The surface that the binder covers on its target, a secreted protein or possibly one domain of it, combines helical segments with neighbouring loops. Lysine and arginine side chains are spread across it, among smaller residues such as alanine, glycine, proline and threonine. The binder is an antibody Fv with a heavy chain (HC) and a light chain (LC).

Target sequence: MRSARQAPDAQHSTACVEQAEETVKELREALATAGIKLPTLRIDPATLARESPCPLVELGRCSVETAARLAAVLR

Starting Fv: VH: QVELVQSGAEVKKPGESLKISCKGSGYTFTSHYIGWVRQAPGKGLEWMGEINPGISFTEYSPSFQGQVTISADKSISTAYLQWSSLKASDTAMYYCARSYENRPLYDYWGQGTLVTVSS VL: DIALTQPASVSGSPGQSITISCTGTSSDVGYLDFLSWYQQHPGKAPKLMIYEVSKRPSGVSNRFSGSKSGNTASLTISGLQAEDEADYYCSSVGSDDVSMVFGGGTKLTVL

Backbone model:
């Protein structure tokens, strides 16, 4: 007889989504402190829509100038 | 309790300089971008640019680059929009607004400053 | 650069649902995922109603909802009320990834 226990993937996926949201928020704050705005930063919608344990973060697009500023901050 | 209070209406002549202000309260001023939006009489909203007041870093719309100066004095929680030489076409309502979680959108807006430029 | 096209006006009667469209170019469909809607009453500052297509800030009535399909975003106002009469602007990130772009605005009249 099959166990009725909840699959760990379903629990981890919910927790992973919440963790990704918190991480993206923290990243926006850190970037703002450095004078960087990534205007299309978000949780990757493709991996969020799939039955996947954890979504990815999409850093998005930015201007070449913004990318240069980001590279300079990171050294 | 977040509030942005702008300086009062201005009536100016072409060629005059002007600096209008936007004072933020009820939040940590340096933690959010402040944007400036123009609305000419009977017209729509136009984004002019924004400033990170924590580091005085400014971005301008290409349409307004070189036309205005955006600045801030974080010691008094105030952002500024300034012209060195006003034109009649600068007649408009000017709003300041605070970024929502540093996203490219605004959750709190000032009451607006009407600038009238006429000879 | 992204251009956001809105109808100049729409109208409805109290209690009806109405929809205001905001159309971008087909090459910028991904930028519509960052679309916001602002309400502006005469003589007042704009108010954020919807962000990221369909998210509602705290304090905004659930009569306001947002969606998108293809290169068109939509603001839907259900149970239309007299106080909904205002100008509505959509806004998104510009194709330069720096600028913010507003649509031309839509005047909503409640008859």
């Amino acid at each position: 007889m099959r166990s009725a226990r909840q699959a760990p993937d379903a629990q981890h996926s919910t927790a992973c989504v919440e963790q990704a949201e918190e991480t993206v928020k923290e990243l926006r704050e850190a970037l703002a402190t450095a004078g960087i705005k990534l205007p299309t930063l978000r949780i990757d919608p493709a991996t969020l829509a799939r039955e996947s344990p954890c979504p990815l973060v999409e850093l998005g697009r930015c201007s070449v100038e913004t990318a240069a500023r980001l590279a300079a901050v990171l050294r | 309790q977040v509030e942005l209070v702008q300086s009062g209406a201005e009536v100016k002549k072409p060629g005059e300089s002007l600096k209008i202000s936007c004072k933020g309260s009820g939040y940590t001023f340096t933690s959010h971008y402040i944007g400036w939006v123009r609305q000419a009489p009977g017209k729509g909203l136009e984004w002019m640019g924004e400033i990170n007041p924590g580091i005085s870093f400014t971005e301008y719309s290409p349409s307004f680059q070189g036309q205005v100066t955006i600045s801030a004095d974080k010691s008094i929680s105030t952002a500024y929009l300034q012209w060195s030489s006003l034109k009649a076409s600068d007649t408009a309502m000017y709003y300041c607004a605070r970024s929502y979680e540093n996203r490219p959108l605004y959750d709190y807006w000032g009451q607006g400053t009407l600038v009238t430029v006429s000879s | 650069d992204i251009a956001l096209t809105q109808p100049a006006s729409v109208s409805g009667s109290p209690g009806q649902s109405i929809t205001i469209s905001c159309t971008g170019t087909s090459s910028d469909v991904g930028y519509l995922d960052f679309l916001s809607w602002y309400q502006q009453h005469p003589g007042k500052a704009p108010k954020l109603m919807i962000y990221e297509v369909s998210k509602r800030p705290s304090g905004v009535s659930n009569r306001f909802s947002g969606s998108k399909s293809g290169n068109t975003a939509s603001l839907t106002i259900s149970g239309l009320q007299a106080e909904d009469e205002a100008d509505y602007y959509c806004s998104s990130v510009g194709s330069d990834d720096v600028s913010m772009v507003f649509g031309g605005g839509t005047k909503l009249t409640v008859l």

Numbering is sequential along each chain, and residues without an HC or LC label belong to the target. Each round compares a variant with the template, the best design so far. All structures and effects on binding are computed rather than measured.

## Round 1: HC N52V

After HC N52V, the binder is predicted to hold the target far more loosely than the template does. HC Asn52, in CDR-H2, hydrogen bonds to the backbone of Ala32. Valine has no polar side-chain group to make that bond, which may be why the variant cannot be placed reliably on the target. Asparagine is retained.

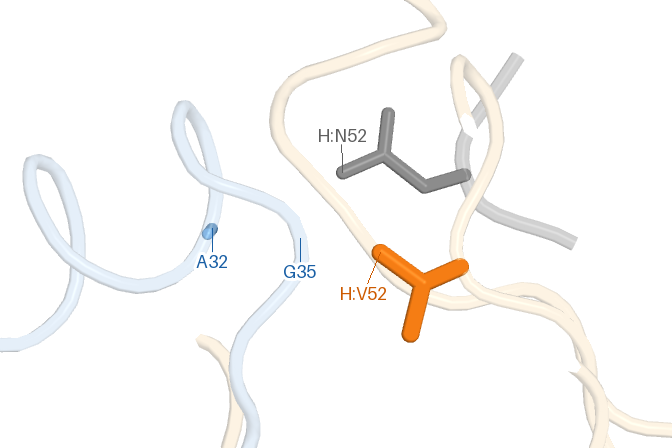
HC N52V beside target Ala32 and Gly35, with the old side chain in gray, the new one in orange and target residues in blue. Here and below, any dashes link polar atoms that lie close in one sampled model; the discussion ignores those that don't recur across predictions.

## Round 2: HC F57L

In the modelled complex, the HC F57L variant seems to bind more strongly than the template. Phenylalanine at this CDR-H2 position lies against Arg69, whereas leucine rests on Gly35. A smaller aliphatic group plausibly fits better against the backbone that glycine leaves exposed. The variant becomes the template.

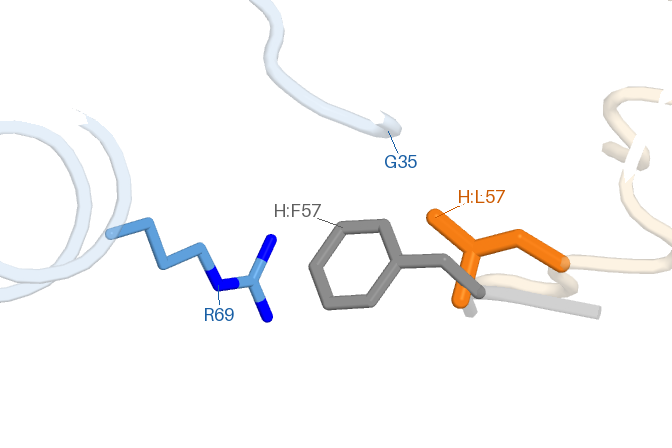
HC F57L with target Gly35 and Arg69.

## Round 3: HC E59Y

Relative to the template, HC E59Y makes the predicted interaction much weaker. HC Glu59, in CDR-H2, forms a salt bridge with Arg69, and with tyrosine no dependable binding geometry emerges. An aromatic ring can stack on arginine, but here it appears a poor substitute for a negative charge. Glutamate stays.

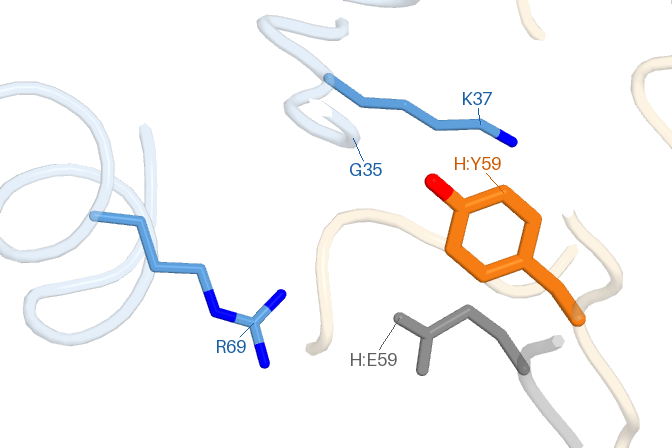
HC E59Y with target Gly35, Lys37 and Arg69.

## Round 4: HC N102G

Variant HC N102G shows a large loss in computed affinity. HC Asn102, in CDR-H3, sits against Ala32, while the glycine variant's position on the target is uncertain. Glycine removes the contacting side chain and frees the loop backbone, and either change could contribute. The template is unchanged.

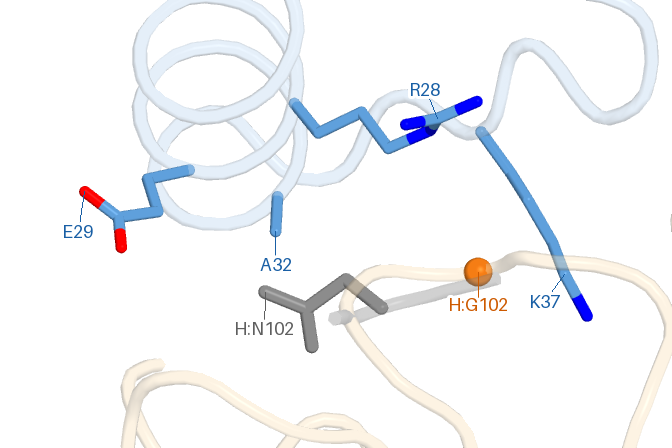
HC N102G with target Arg28, Glu29, Ala32 and Lys37.

## Round 5: LC D33Q

The predicted effect of LC D33Q on binding is strongly detrimental. LC Asp33, in CDR-L1, makes a salt bridge with Arg42. Glutamine can still hydrogen bond, but it is longer and neutral, and it yields no well-defined complex. Polarity alone therefore seems insufficient opposite this arginine, and aspartate is kept.

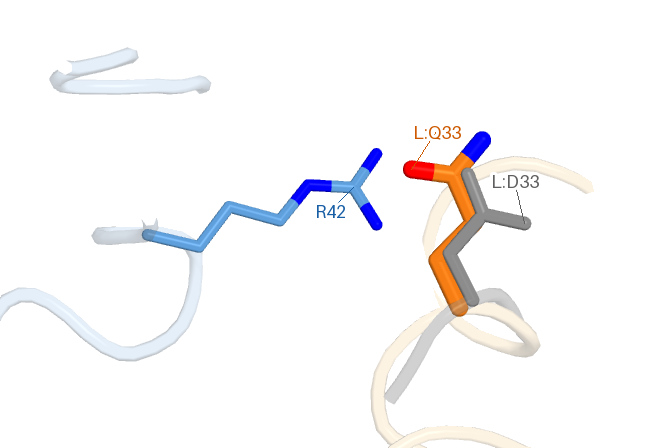
LC D33Q laid onto the earlier design's pose, with target Arg42.

## Round 6: LC D97L

After LC D97L, the binder's expected grip on the target is far looser than the template's. LC Asp97, in CDR-L3, touches Pro39, Cys62 and Ser63, and hydrogen bonds to Thr66 and to both the backbone and side chain of Ser63. Leucine has a similar branched outline but cannot accept those bonds, a likely reason that the variant finds no convincing placement. It is set aside.

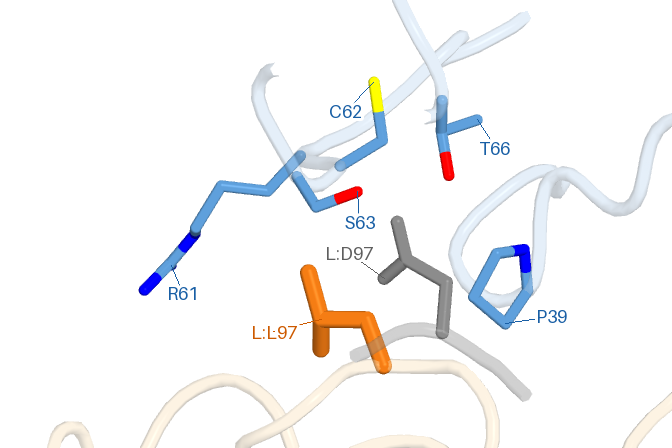
LC D97L laid onto the earlier design's pose, with target Pro39, Arg61, Cys62, Ser63 and Thr66.

## Round 7: LC D97I

The LC D97I variant appears, by computation, to bind much less strongly than the template. Isoleucine branches closer to the backbone than leucine, but it is equally unable to replace the aspartate's hydrogen bonds to Ser63 and Thr66, and the bound arrangement is again unresolved. The shared result points to lost polar contacts more than to a particular shape. LC Asp97 remains.

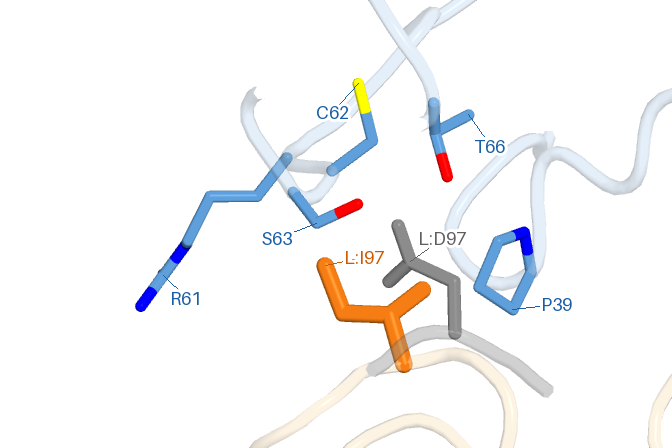
LC D97I overlaid on the earlier design's pose, near target Pro39, Arg61, Cys62, Ser63 and Thr66.

## Round 8: LC F34W

Compared with the template, LC F34W greatly weakens the modelled interaction. LC Phe34, in CDR-L1, lies against Thr40 and Arg42. Tryptophan preserves aromatic character, yet the variant has no trustworthy bound structure, suggesting that the larger indole does not fit the space beside this target loop. Phenylalanine is retained.

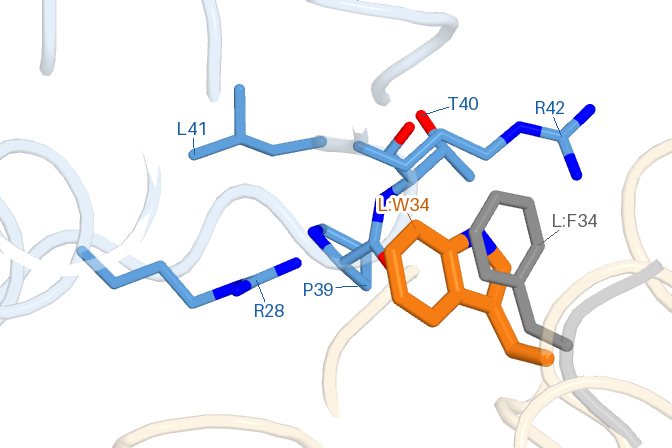
LC F34W laid onto the earlier design's pose, with target Arg28, Pro39, Thr40, Leu41 and Arg42.

## Round 9: HC P104W

Variant HC P104W shows essentially no change in predicted affinity. HC Pro104, in CDR-H3, contacts Pro39. Tryptophan spreads across Lys37, Leu38 and Pro39, and LC Tyr31 also gains contact with Pro39. The position evidently has room for a large side chain, but the broader contact brings no clear benefit, and the template keeps proline.

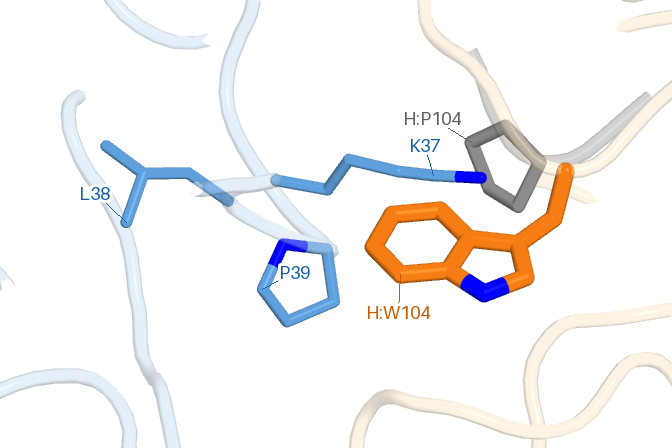
HC P104W with target Lys37, Leu38 and Pro39.

## Round 10: HC E101G

The computed effect of HC E101G on binding is severely unfavorable. HC Glu101, in CDR-H3, forms a salt bridge with Arg28, and the glycine variant cannot be positioned with confidence. The substitution both removes a complementary charge and adds backbone flexibility, so the loss cannot be assigned to the salt bridge alone. Glutamate stays.

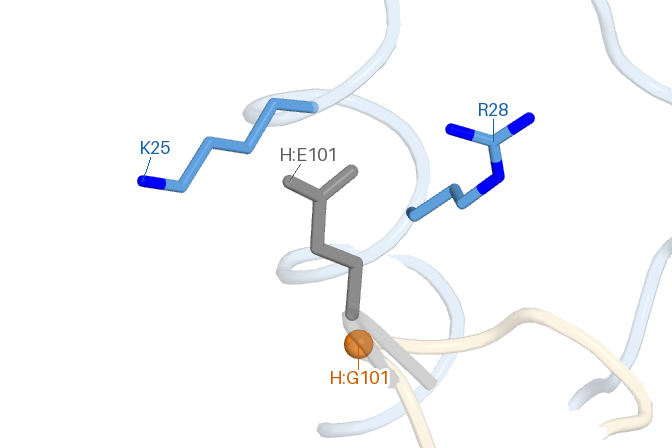
HC E101G laid onto the earlier design's pose, with target Lys25 and Arg28.

## Round 11: HC L57I

After HC L57I, the binder is predicted to hold the target more loosely than the template does. HC Leu57 rests on Gly35, whereas isoleucine keeps no consistent contact with the target. Because the two are isomers, the difference probably lies in shape, with leucine's more distant branch point better placed to reach the glycine. Leucine is kept.

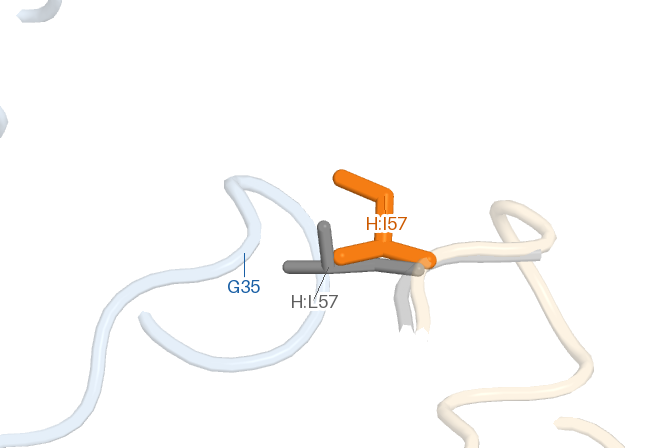
HC L57I with target Gly35.

## Round 12: HC R103E

The HC R103E variant seems, in the prediction, to bind far less strongly than the template. HC Arg103, in CDR-H3, lies against Arg28 despite their like charges. Glutamate might be expected to turn repulsion into attraction, yet it gives no reliable complex. Charge pairing does not explain this result. Possibly the arginine's packing matters more, or another acid near HC Glu101 disturbs the loop. Arginine remains.

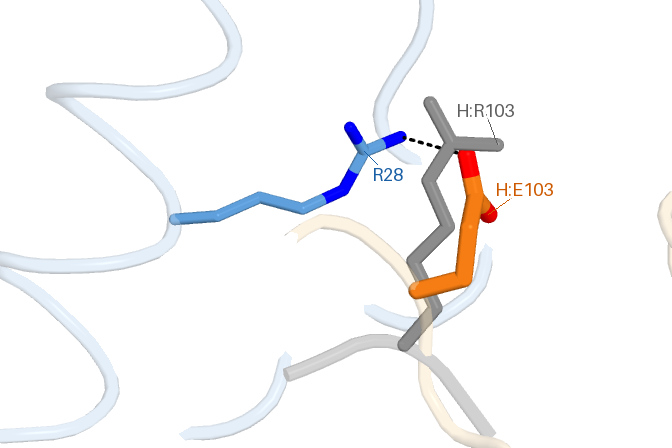
HC R103E with target Arg28.

## Round 13: HC E50Y

Relative to the template, HC E50Y makes the computed interaction much weaker. HC Glu50, in CDR-H2, pairs with Lys37 in a salt bridge, and the tyrosine variant settles into no clear binding mode. A bulky neutral ring probably leaves the lysine without its counter-charge and may also crowd it. The substitution is not carried forward.

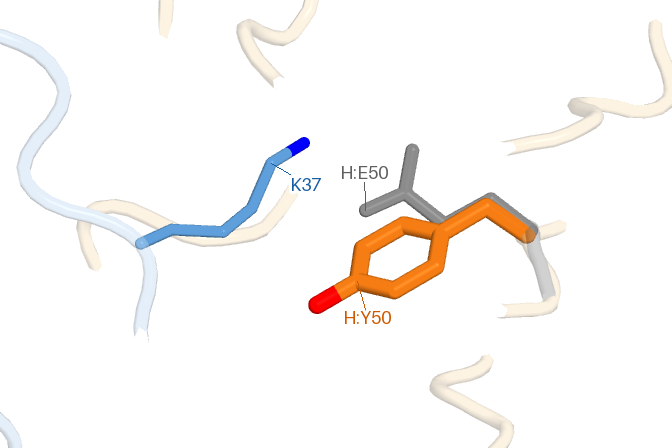
HC E50Y laid onto the earlier design's pose, with target Lys37.

## Round 14: LC V93P

Variant LC V93P shows a gain in predicted affinity. Valine and proline at this CDR-L3 position both contact Pro39, and elsewhere the salt bridge from HC Glu101 to Arg28 is lost, so the contacts do not account for the gain. Proline may hold the loop in a suitable conformation. The result also suggests that HC E101G costs more than a salt bridge. This variant becomes the template, carrying HC F57L + LC V93P.

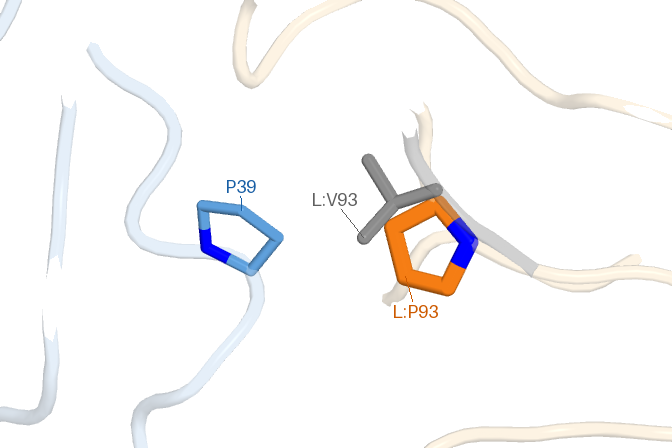
LC V93P with target Pro39.

## Round 15: LC D97F

The modelled effect of LC D97F on binding is detrimental. In the template, LC Asp97 touches Pro39 and Cys62 and hydrogen bonds to Ser63 and Thr66. With phenylalanine the binder shifts on the target, the ring lies against Lys25 and Arg28, and LC Tyr31 loses contact with Thr40. The new packing apparently does not repay the loss of the polar anchor, and aspartate is retained.

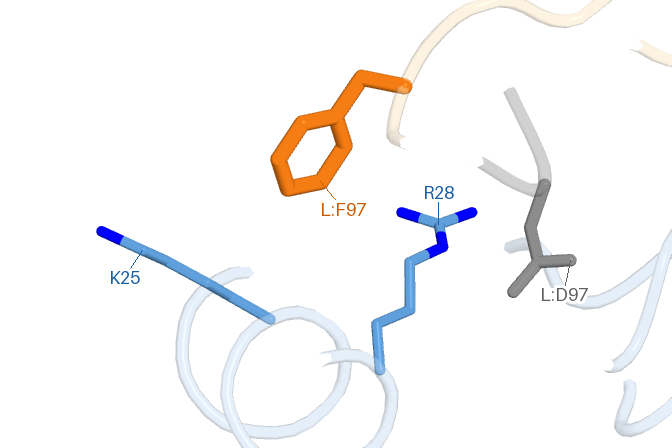
LC D97F with target Lys25 and Arg28, the old binder laid onto the new pose.

## Round 16: HC P104L

After HC P104L, the binder is expected to hold the target more tightly than the template does. Leucine exchanges the proline's contact with Pro39 for one with Lys37, and the salt bridge between HC Glu101 and Arg28 returns. Leucine may suit the aliphatic stem of the lysine while letting CDR-H3 settle favorably. Touching Lys37 is unlikely to be the whole explanation, since tryptophan does so without benefit, albeit on an earlier template. HC P104L joins the template.

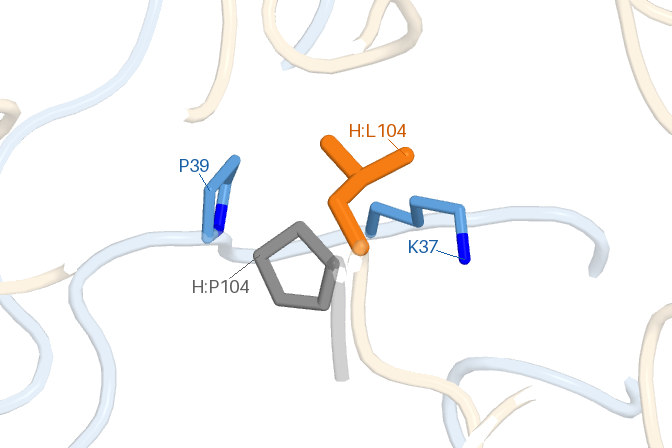
HC P104L with target Lys37 and Pro39.

## Round 17: LC L35V

The LC L35V variant appears in the model to bind about as strongly as the template. Neither leucine nor valine at this CDR-L1 position makes lasting contact with the target, which may be why the shorter side chain is tolerated. LC Tyr31 loses its contact with Pro39 at no evident cost. The template stays as it is.

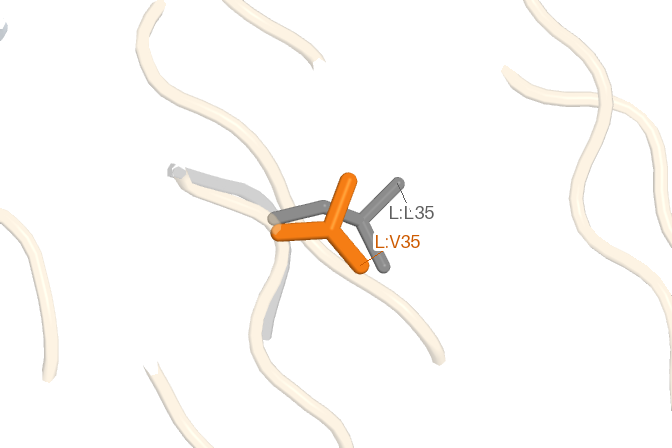
LC L35V, with no target residue close enough to be drawn.

## Round 18: LC V53L

Relative to the template, LC V53L makes the predicted interaction neither appreciably stronger nor weaker. This CDR-L2 position has no stable contact with the target as valine or as leucine, consistent with a conservative change outside the interface. Contact between LC Tyr31 and Pro39 again disappears without a clear penalty. The substitution is not adopted.

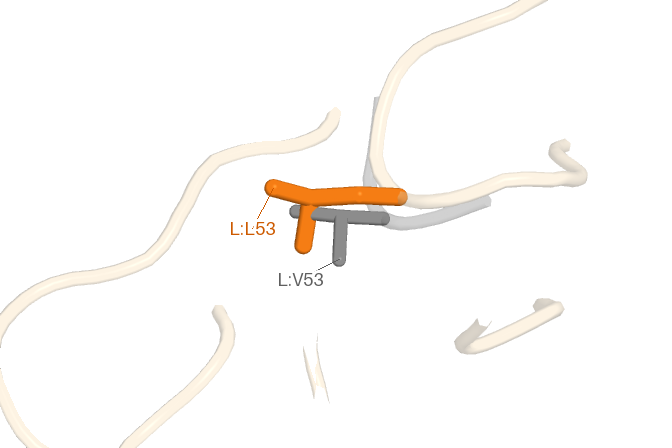
LC V53L, with no target residue near enough to appear.

## The resulting design and the target's preferences

The best design of the series is HC F57L + HC P104L + LC V93P. It is predicted to bind far better than the starting Fv, although confidence in its modelled interface is moderate.

Final Fv: VH: QVELVQSGAEVKKPGESLKISCKGSGYTFTSHYIGWVRQAPGKGLEWMGEINPGISLTEYSPSFQGQVTISADKSISTAYLQWSSLKASDTAMYYCARSYENRLLYDYWGQGTLVTVSS VL: DIALTQPASVSGSPGQSITISCTGTSSDVGYLDFLSWYQQHPGKAPKLMIYEVSKRPSGVSNRFSGSKSGNTASLTISGLQAEDEADYYCSSPGSDDVSMVFGGGTKLTVL

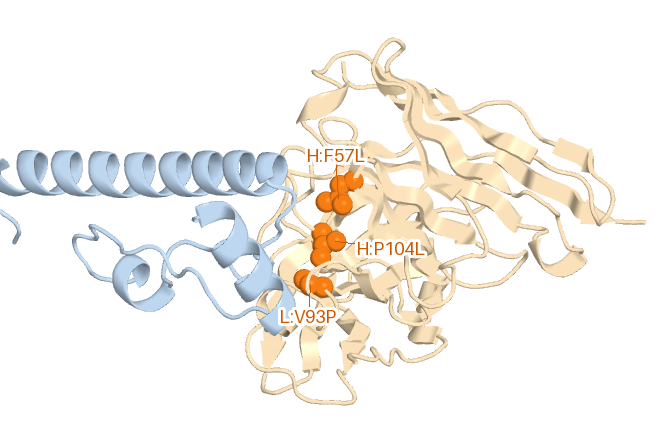
The whole final complex, with the target in pale blue, the binder in pale orange and the side chains that differ from the start as orange spheres.

The predictions favor a binder that meets this basic surface with well-placed acids: HC Glu50 opposite Lys37, HC Glu59 opposite Arg69, HC Glu101 opposite Arg28 and LC Asp33 opposite Arg42. They also favor short polar side chains, with HC Asn52 bonding to the backbone of Ala32, HC Asn102 lying against the same alanine, and LC Asp97 bonding to Ser63 and Thr66. Charge matching has a limit, however, since arginine is much preferred to glutamate at HC 103, even beside Arg28.

At the nonpolar contacts, shape appears to count for more than size. The favored residues are leucine at HC 57 against Gly35, leucine at HC 104 against Lys37, proline at LC 93 against Pro39, and phenylalanine at LC 34 against Thr40 and Arg42. Conservative substitutions at LC 35 and LC 53 offer little. The predictions argue against neutralizing the interface acids, placing hydrophobic residues at HC 52 or LC 97, introducing glycine at HC 101 or HC 102, using isoleucine at HC 57, and enlarging LC Phe34 to tryptophan.